The target is a cupin domain-containing protein from the Asgard group of archaea, and the sequence used here may be just one domain of it. Its binding site is made mostly of loops, with a few strand residues, and mixes charged side chains with small nonpolar patches.

Target sequence: MFEKRIEDLPEMDFRGIREDVASKVFGCTLVPTMASGIKITLTRVEPQGEFSTHKDQYHHVLYFLSGHGVGWLDSDEYEVKAGRAVRIPAGTLHGYRNNSSETMTLLTINIPADEI

The binder is a helical minibinder of 69 residues.

Starting sequence: QEYEFPASLVSEKNRKGYGVKTYLRYMRILQERLEETDHPAVRARIERILEKAARGEDLTEEEFDYATQ

This is the structural model for those sequences.
Amino acid sequence: MFEKRIEDLPEMDFRGIREDVASKVFGCTLVPTMASGIKITLTRVEPQGEFSTHKDQYHHVLYFLSGHGVGWLDSDEYEVKAGRAVRIPAGTLHGYRNNSSETMTLLTINIPADEI
Amino acid sequence: QEYEFPASLVSEKNRKGYGVKTYLRYMRILQERLEETDHPAVRARIERILEKAARGEDLTEEEFDYATQ
Repeated sequence: MFEKRIEDLPEMDFRGIREDVASKVFGCTLVPTMASGIKITLTRVEPQGEFSTHKDQYHHVLYFLSGHGVGWLDSDEYEVKAGRAVRIPAGTLHGYRNNSSETMTLLTINIPADEI
Repeated sequence: QEYEFPASLVSEKNRKGYGVKTYLRYMRILQERLEETDHPAVRARIERILEKAARGEDLTEEEFDYATQ
């Protein structure tokens, strides 16, 4: 059931994600996948953490909330900074790394590819 | 290991929670990830989830969330 909830970041339960292709990358689900197929995750990357190059069968939108680092989409590189939005079509090789001494945070939105 | 996920085996709880289309999409995604990873713990976790799905057992919210990471 989709229930009303008010919570603060320190109380949220972060767990390591995609341990085979990510290091020091943690997620907390804000909107769980339901029949729509949409999922929203708050993602936290500790210093030196990395989500290594991979691809998914769904679209992503990344919206960086805080921190610094480097990200990539196929051959295109970009700087991670607060306020940067990145649209990643399904099948696009992508990843990001926290090359700073501070925690990086972002919203990760999964969108079913057969909707577009 | 290749698993089969008949729509008729999706439990009533999982139908109501995720819908058959979305449920099967993510089981297929998990199957593909299993074929791509050599990480023993990740392989074992995916296999347990896929075995439950292939038997028509309820997936928990945590198990389904793992499939959508």

All structures and binding outcomes below are computer predictions, not measurements.

At the start, binder helix 2 lies against target Thr33, Ala35, Gln57 and Tyr58. The following loop and helix 3 meet target Glu19 and Asp20, while helix 4 reaches target Lys39 and Asn110. Every mutation is in the binder, and each mutant is made from and compared with the current lead, the best design so far.

## Mutant 1: positions 33 and 65

The first mutant evaluated is p.Arg33Lys/p.Asp65Tyr, which is predicted to hurt binding severely. In helix 2, binder Arg33 forms a salt bridge with target Asp56 and a hydrogen bond with target Tyr58. In helix 4, binder Asp65 hydrogen-bonds to target Thr29 and pairs with the charge of target Lys39.

The mutant cannot be placed reliably on the target. Lysine has less reach than arginine, and tyrosine replaces a compact acid with a bulky ring, so either mutation could be responsible. Neither is kept.

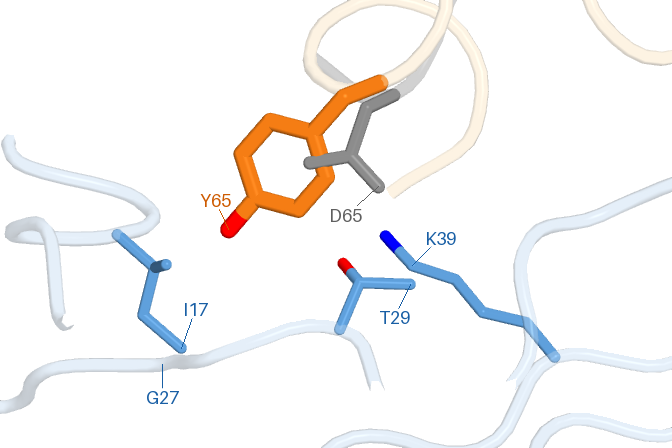
Binder p.Asp65Tyr laid onto the earlier design's pose, with the old side chain gray, the new one orange, and target Ile17, Gly27, Thr29 and Lys39 blue. Here and below, any dashes link polar atoms that lie close in one sampled model; only those that persist from model to model count as bonds in the text.

## Mutant 2: positions 18 and 61

If you make p.Tyr18Phe/p.Glu61Asp, predicted binding stays about where it was. Binder Tyr18, in helix 1, rests on target Thr33, whereas phenylalanine only grazes target Thr33, Met34 and Ala35. Neither acid at binder position 61, in helix 4, holds a steady contact. Binder Ile29 also loses its packing against target Tyr58. The hydroxyl at position 18 appears dispensable, but the starting design remains the current lead.

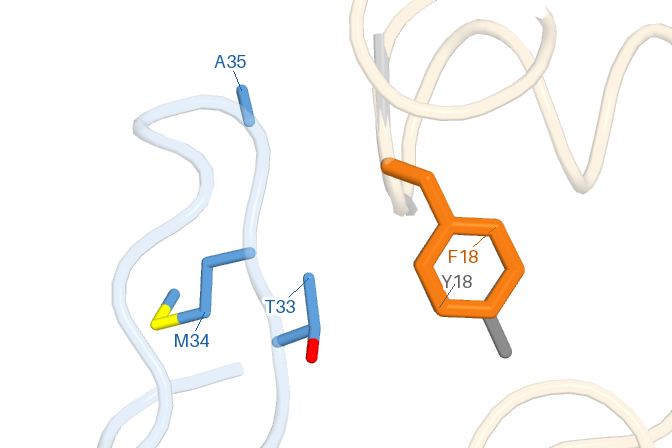
Binder p.Tyr18Phe beside target Thr33, Met34 and Ala35.

## Mutant 3: position 42

With p.Val42Asn, modelled binding deteriorates relative to the current lead. Binder Val42, in helix 3, sits against target Glu19 and Asp20. Even acidic residues offer carbon surface for packing, which a polar amide may cover less well than valine. This is only an inference, since the mutant has no dependable bound arrangement. Valine stays.

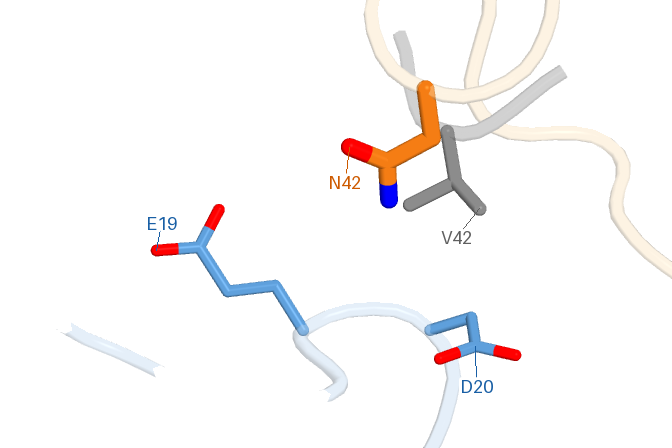
Binder p.Val42Asn with target Glu19 and Asp20.

## Mutant 4: positions 18 and 26

For p.Tyr18Leu/p.Tyr26Met, the predicted binding outlook is neutral. Binder Leu18 keeps the contact with target Thr33 and adds target Met34. In helix 2, binder Tyr26 lies against target Thr33 and Tyr58, but methionine only brushes the threonine.

Elsewhere, the backbone of binder Arg28 gains a hydrogen bond to target Gln57, while binder Lys21 loses its salt bridge to target Asp114. Neither aromatic ring seems essential, although gains could be masking losses. The pair is not carried forward.

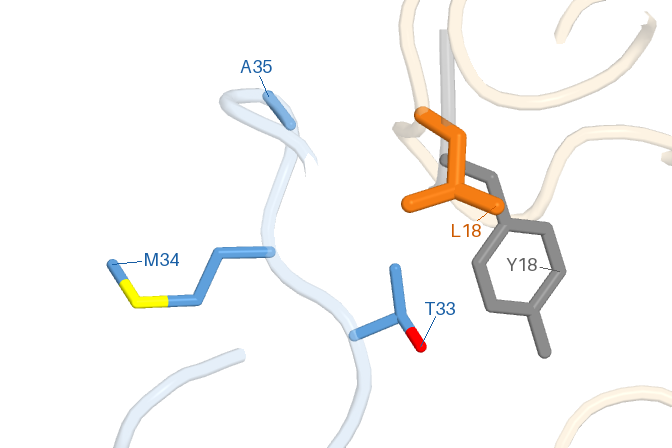
Binder p.Tyr18Leu near target Thr33, Met34 and Ala35.

## Mutant 5: positions 17 and 32

The p.Gly17Lys/p.Glu32Ile mutant is expected to bind more tightly than the current lead. In helix 2, binder Glu32 hydrogen-bonds to target Gln57, and isoleucine packs against that residue instead. Binder position 17, in helix 1, only skims the target before and after. Binder Arg28 gains contact with target Ile116, while binder Lys21 and Arg25 lose their salt bridges to target Asp114.

The new packing may help, or replacing flexible glycine may steady the helix; the effects cannot be separated. Both mutations enter the current lead.

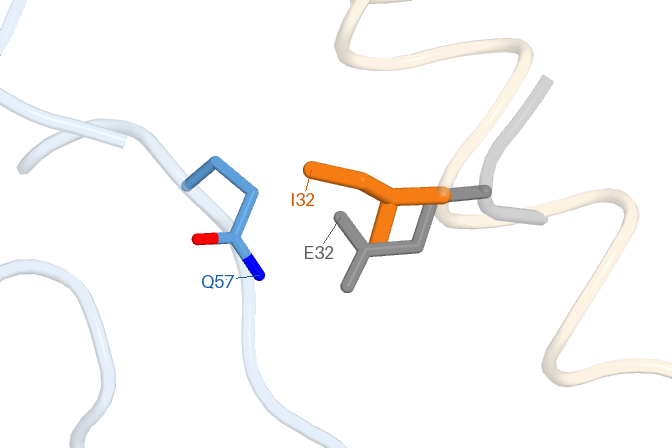
Binder p.Glu32Ile beside target Gln57.

## Mutant 6: position 62

Next comes p.Glu62Lys, which neither helps nor hurts computed binding appreciably. Binder Glu62, in helix 4, forms a salt bridge with target Arg15, and lysine puts a positive charge beside that arginine instead. The contacts alone would suggest a penalty, but long, flexible side chains may let water screen the repulsion. Glutamate is retained.

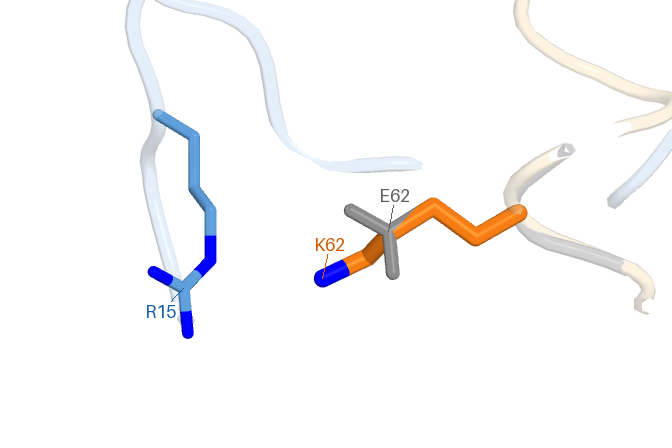
Binder p.Glu62Lys next to target Arg15.

## Mutant 7: position 42

If you make p.Val42Asp, predicted binding goes down. Valine packs against target Glu19 and Asp20, whereas aspartate keeps only the Asp20 contact and brings like charges together. Binder Thr37 loses its hydrogen bond to target Asp20, and binder Arg33 loses its links to target Asp56 and Tyr58.

Repulsion probably contributes, but neutral asparagine also fares poorly here, so lost nonpolar packing is the explanation that fits both. The mutation is dropped.

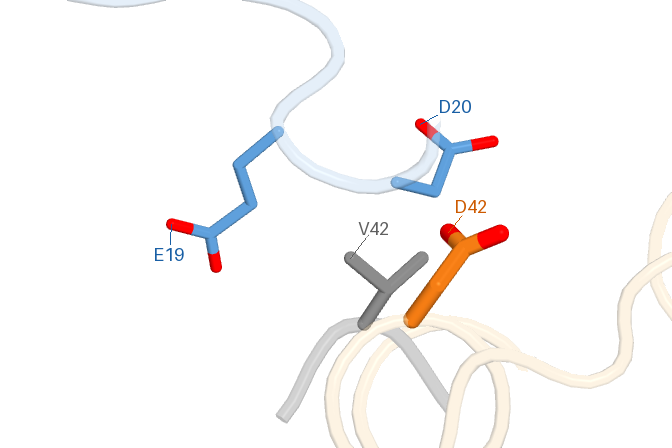
Binder p.Val42Asp with target Glu19 and Asp20.

## Mutant 8: position 26

With p.Tyr26Asn, modelled binding improves on the current lead. Binder Tyr26 contacts target Thr33 and Tyr58 and hydrogen-bonds to the backbone of target Gly37. The smaller asparagine makes only a glancing contact with target Thr33.

Helix 2 sheds some other packing, but in helix 4 binder Asp65 now meets target Pro32, and binder Thr68 meets target Tyr58. Removing the ring may let helix 4 settle more favorably. Methionine, tried alongside p.Tyr18Leu, brings no such gain, so shortness or polarity may matter too. Asn26 joins the current lead.

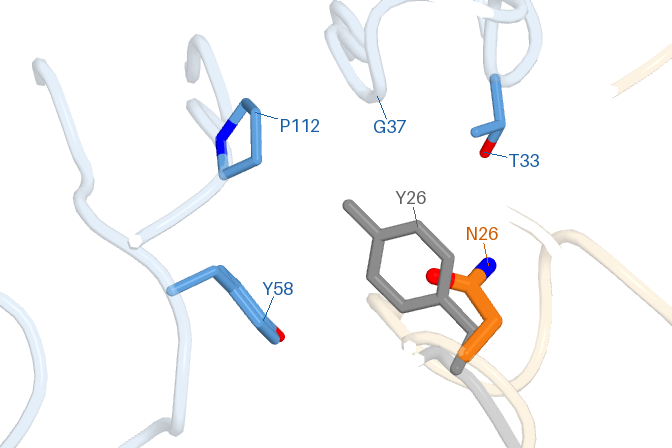
Binder p.Tyr26Asn among target Thr33, Gly37, Tyr58 and Pro112.

## Mutant 9: positions 61 and 67

For p.Glu61Ile/p.Ala67Val, the computed binding outlook is negative. Both positions are in helix 4. Binder Glu61 now rests on target Pro32, as does isoleucine, and binder position 67 hardly reaches target Tyr58 with either side chain.

Helices 1 and 2 gain contacts, but the backbone of binder Thr68 loses its hydrogen bond to target Lys39. Side chains that branch next to the backbone fit helices less comfortably and might disturb this one, though neither mutation is tested alone. Both are discarded.

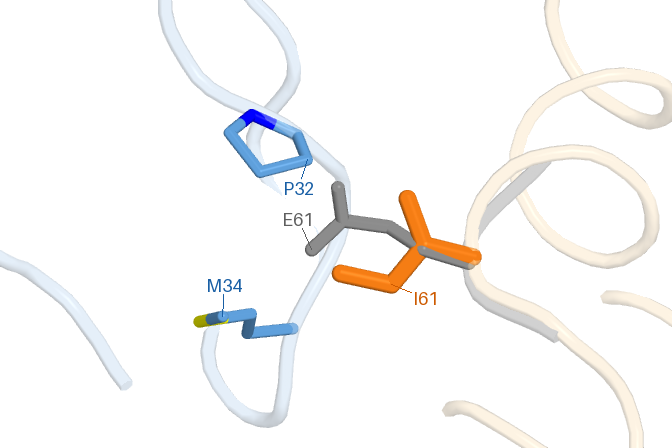
Binder p.Glu61Ile near target Pro32 and Met34.

## Mutant 10: position 22

The p.Thr22Ala mutant is expected to bind far less tightly than the current lead. Binder Thr22, in helix 2, hydrogen-bonds to the backbone of target Ala35. Alanine still touches that residue but has no hydroxyl to offer. The large effect of this single mutation suggests that the bond anchors the helix to the target loop in a way simple contact cannot. Threonine stays.

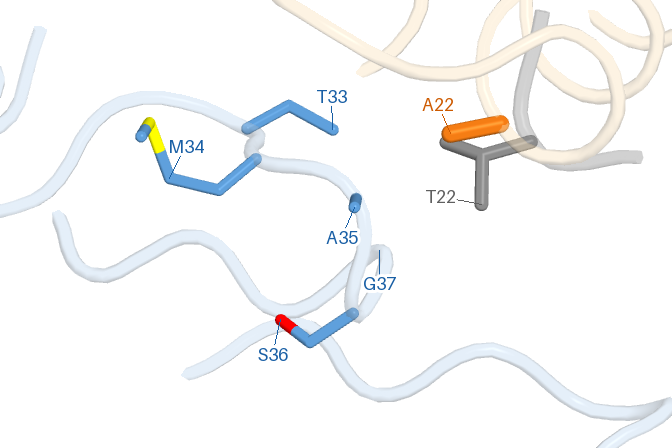
Binder p.Thr22Ala beside the target stretch from Thr33 to Gly37.

## Mutant 11: position 65

Evaluation of p.Asp65Thr predicts that it hurts binding. In the current lead, binder Asp65 hydrogen-bonds to both the backbone and side chain of target Thr33, and lies against target Pro32 and Lys39. Threonine keeps the packing but loses those bonds to Thr33.

Nearby, binder Thr68 loses hydrogen bonds to target Lys39 and Tyr58, and new helix 1 contacts do not make up the difference. The carboxylate probably organizes this polar network, and Asp65 is retained.

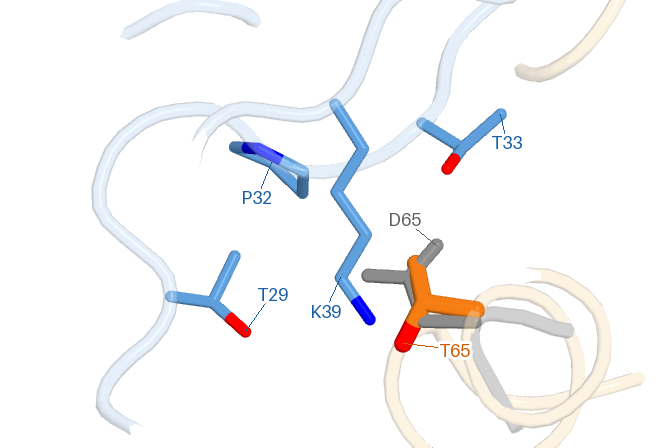
Binder p.Asp65Thr with target Thr29, Pro32, Thr33 and Lys39.

## Mutant 12: positions 22 and 68

If you make p.Thr22Ala/p.Thr68Asp, predicted binding falls. Binder Ala22 again lacks the hydrogen bond to target Ala35. In helix 4, binder Asp68 gains a salt bridge to target Lys39 and a hydrogen bond to target Thr33, but gives up the backbone bond that Thr68 makes to target Tyr58.

The setback is smaller than with p.Thr22Ala alone, so aspartate may partly compensate. It is never tested by itself, however, and neither mutation is kept.

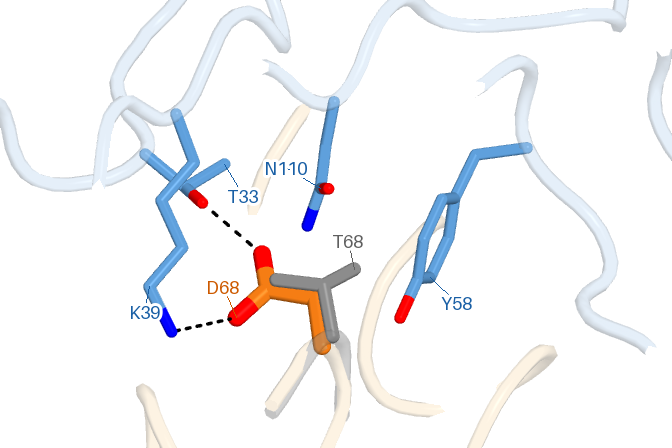
Binder p.Thr68Asp among target Thr33, Lys39, Tyr58 and Asn110.

## Mutant 13: position 61

With p.Glu61Trp, modelled binding weakens relative to the current lead. Tryptophan contacts target Pro32 just as glutamate does. Binder Asp65 loses its own packing on that proline while gaining a salt bridge to target Lys39, and binder Thr68 gains a hydrogen bond to target Thr33.

These exchanges do not clearly explain the result. Together with the isoleucine mutant, they hint that extra hydrophobic bulk is unhelpful here. Glu61 stays.

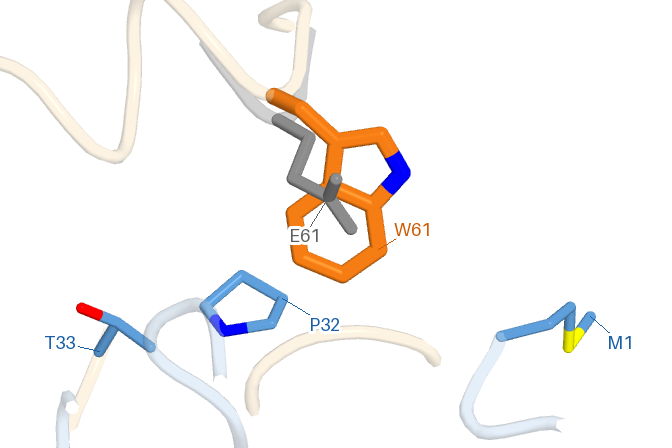
Binder p.Glu61Trp near target Met1, Pro32 and Thr33.

## Mutant 14: position 36

For p.Glu36Ile, the outlook is little change in predicted binding. Binder Glu36, in helix 2, only grazes target Lys55, and isoleucine makes no lasting contact. Binder Tyr18 picks up packing against target Thr33 without evident benefit. Position 36 appears peripheral, and the current lead is unchanged.

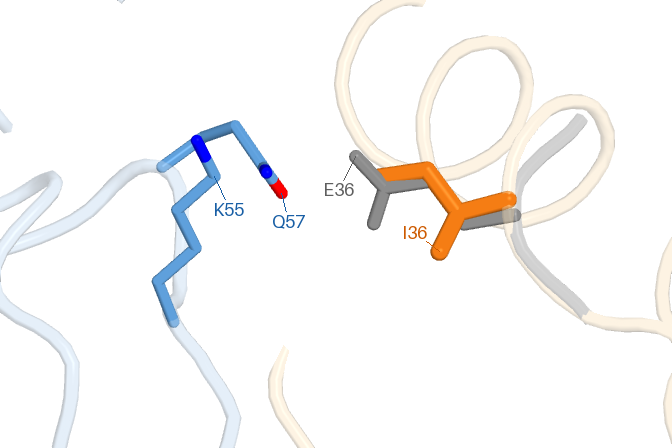
Binder p.Glu36Ile with target Lys55 and Gln57.

## Mutant 15: positions 65 and 68

The p.Asp65Ser/p.Thr68Ala mutant is expected to bind less tightly than the current lead. Binder Ser65 keeps the hydrogen bond to the backbone of target Thr33 but not the bond to its side chain. Binder Ala68 keeps a backbone bond to target Asn110, but only packs against target Lys39 and Tyr58, where Thr68 forms hydrogen bonds.

New contacts with target Ala35 and Gln57 do not compensate. A thinner polar network is the likely cause, though each mutation's share is unknown. Both are dropped.

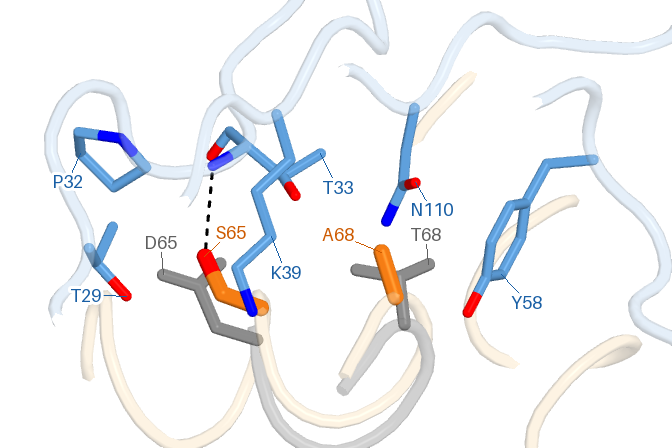
Binder p.Asp65Ser/p.Thr68Ala with target Pro32, Thr33, Lys39, Tyr58 and Asn110.

## Mutant 16: positions 10 and 35

Next evaluated is p.Val10Pro/p.Glu35Arg, which helps predicted binding. Binder position 10 lies in a loop and position 35 in helix 2, and neither has a persistent target contact before or after. The contacts therefore do not explain the gain. Proline might stiffen the loop, or arginine might shift the charge balance favorably. Both mutations enter the current lead.

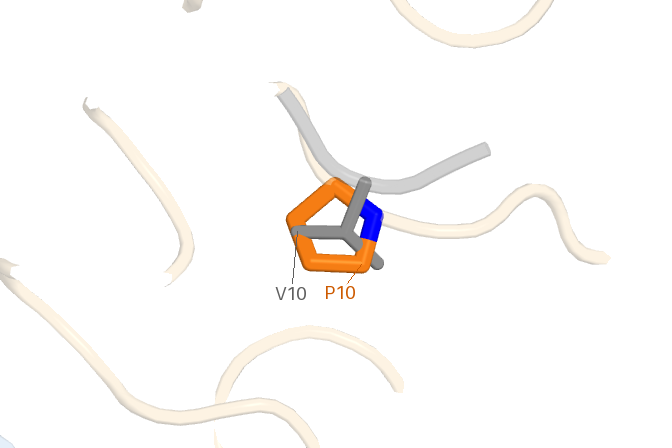
Binder p.Val10Pro, with no target residue close enough to draw.

## Mutant 17: positions 41 and 68

If you make p.Ala41Ile/p.Thr68Val, computed binding goes down. In helix 3, binder Ala41 lightly touches target Glu19, whereas isoleucine finds no stable partner, and binder His39 loses its packing on that glutamate.

Binder Val68 resembles threonine in shape but lacks the hydroxyl. It packs into the same site and keeps the backbone bond to target Lys39, yet loses those to target Tyr58 and Asn110. A small backbone shift is plausible, but either mutation could cause the decline, and neither is kept.

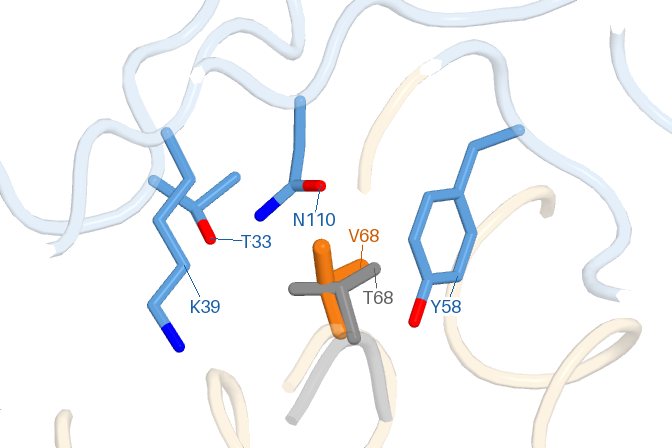
Binder p.Thr68Val among target Thr33, Lys39, Tyr58 and Asn110.

## What this target wants

The best design overall is mutant 16, which carries p.Val10Pro/p.Gly17Lys/p.Tyr26Asn/p.Glu32Ile/p.Glu35Arg. It is predicted to bind far better than the starting design, and its interface is modelled with confidence.

Final sequence: QEYEFPASLPSEKNRKKYGVKTYLRNMRILQIRLRETDHPAVRARIERILEKAARGEDLTEEEFDYATQ

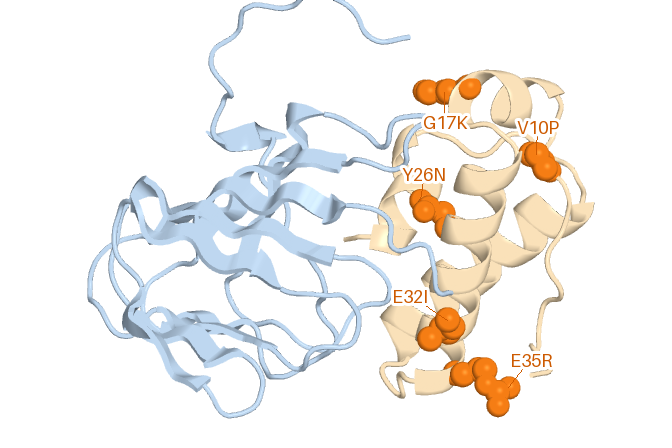
The whole final complex, with the target pale blue, the binder pale orange, and side chains that differ from the start as orange spheres.

The predictions favor well-placed polar anchors. Binder Thr22 supplies a hydroxyl to the backbone of target Ala35, and binder Asp65 supplies a carboxylate to target Thr33, beside target Lys39. Binder Thr68 presents its backbone to target Lys39, Tyr58 and Asn110, although its side-chain preference is less certain because it is only mutated in pairs.

Around these anchors, the predictions favor nonpolar valine at binder position 42, against target Glu19 and Asp20, and small, polar asparagine at binder position 26. Binder Ile32, against target Gln57, is favored in combination with binder Lys17. Binder Pro10 and Arg35 are likewise favored as a pair, away from the interface, while binder positions 18, 36 and 62 tolerate the replacements tried.

On the binder, the predictions argue against removing the hydroxyl at 22, replacing the acid at 65, placing a polar or acidic residue at 42, or adding hydrophobic bulk at 61.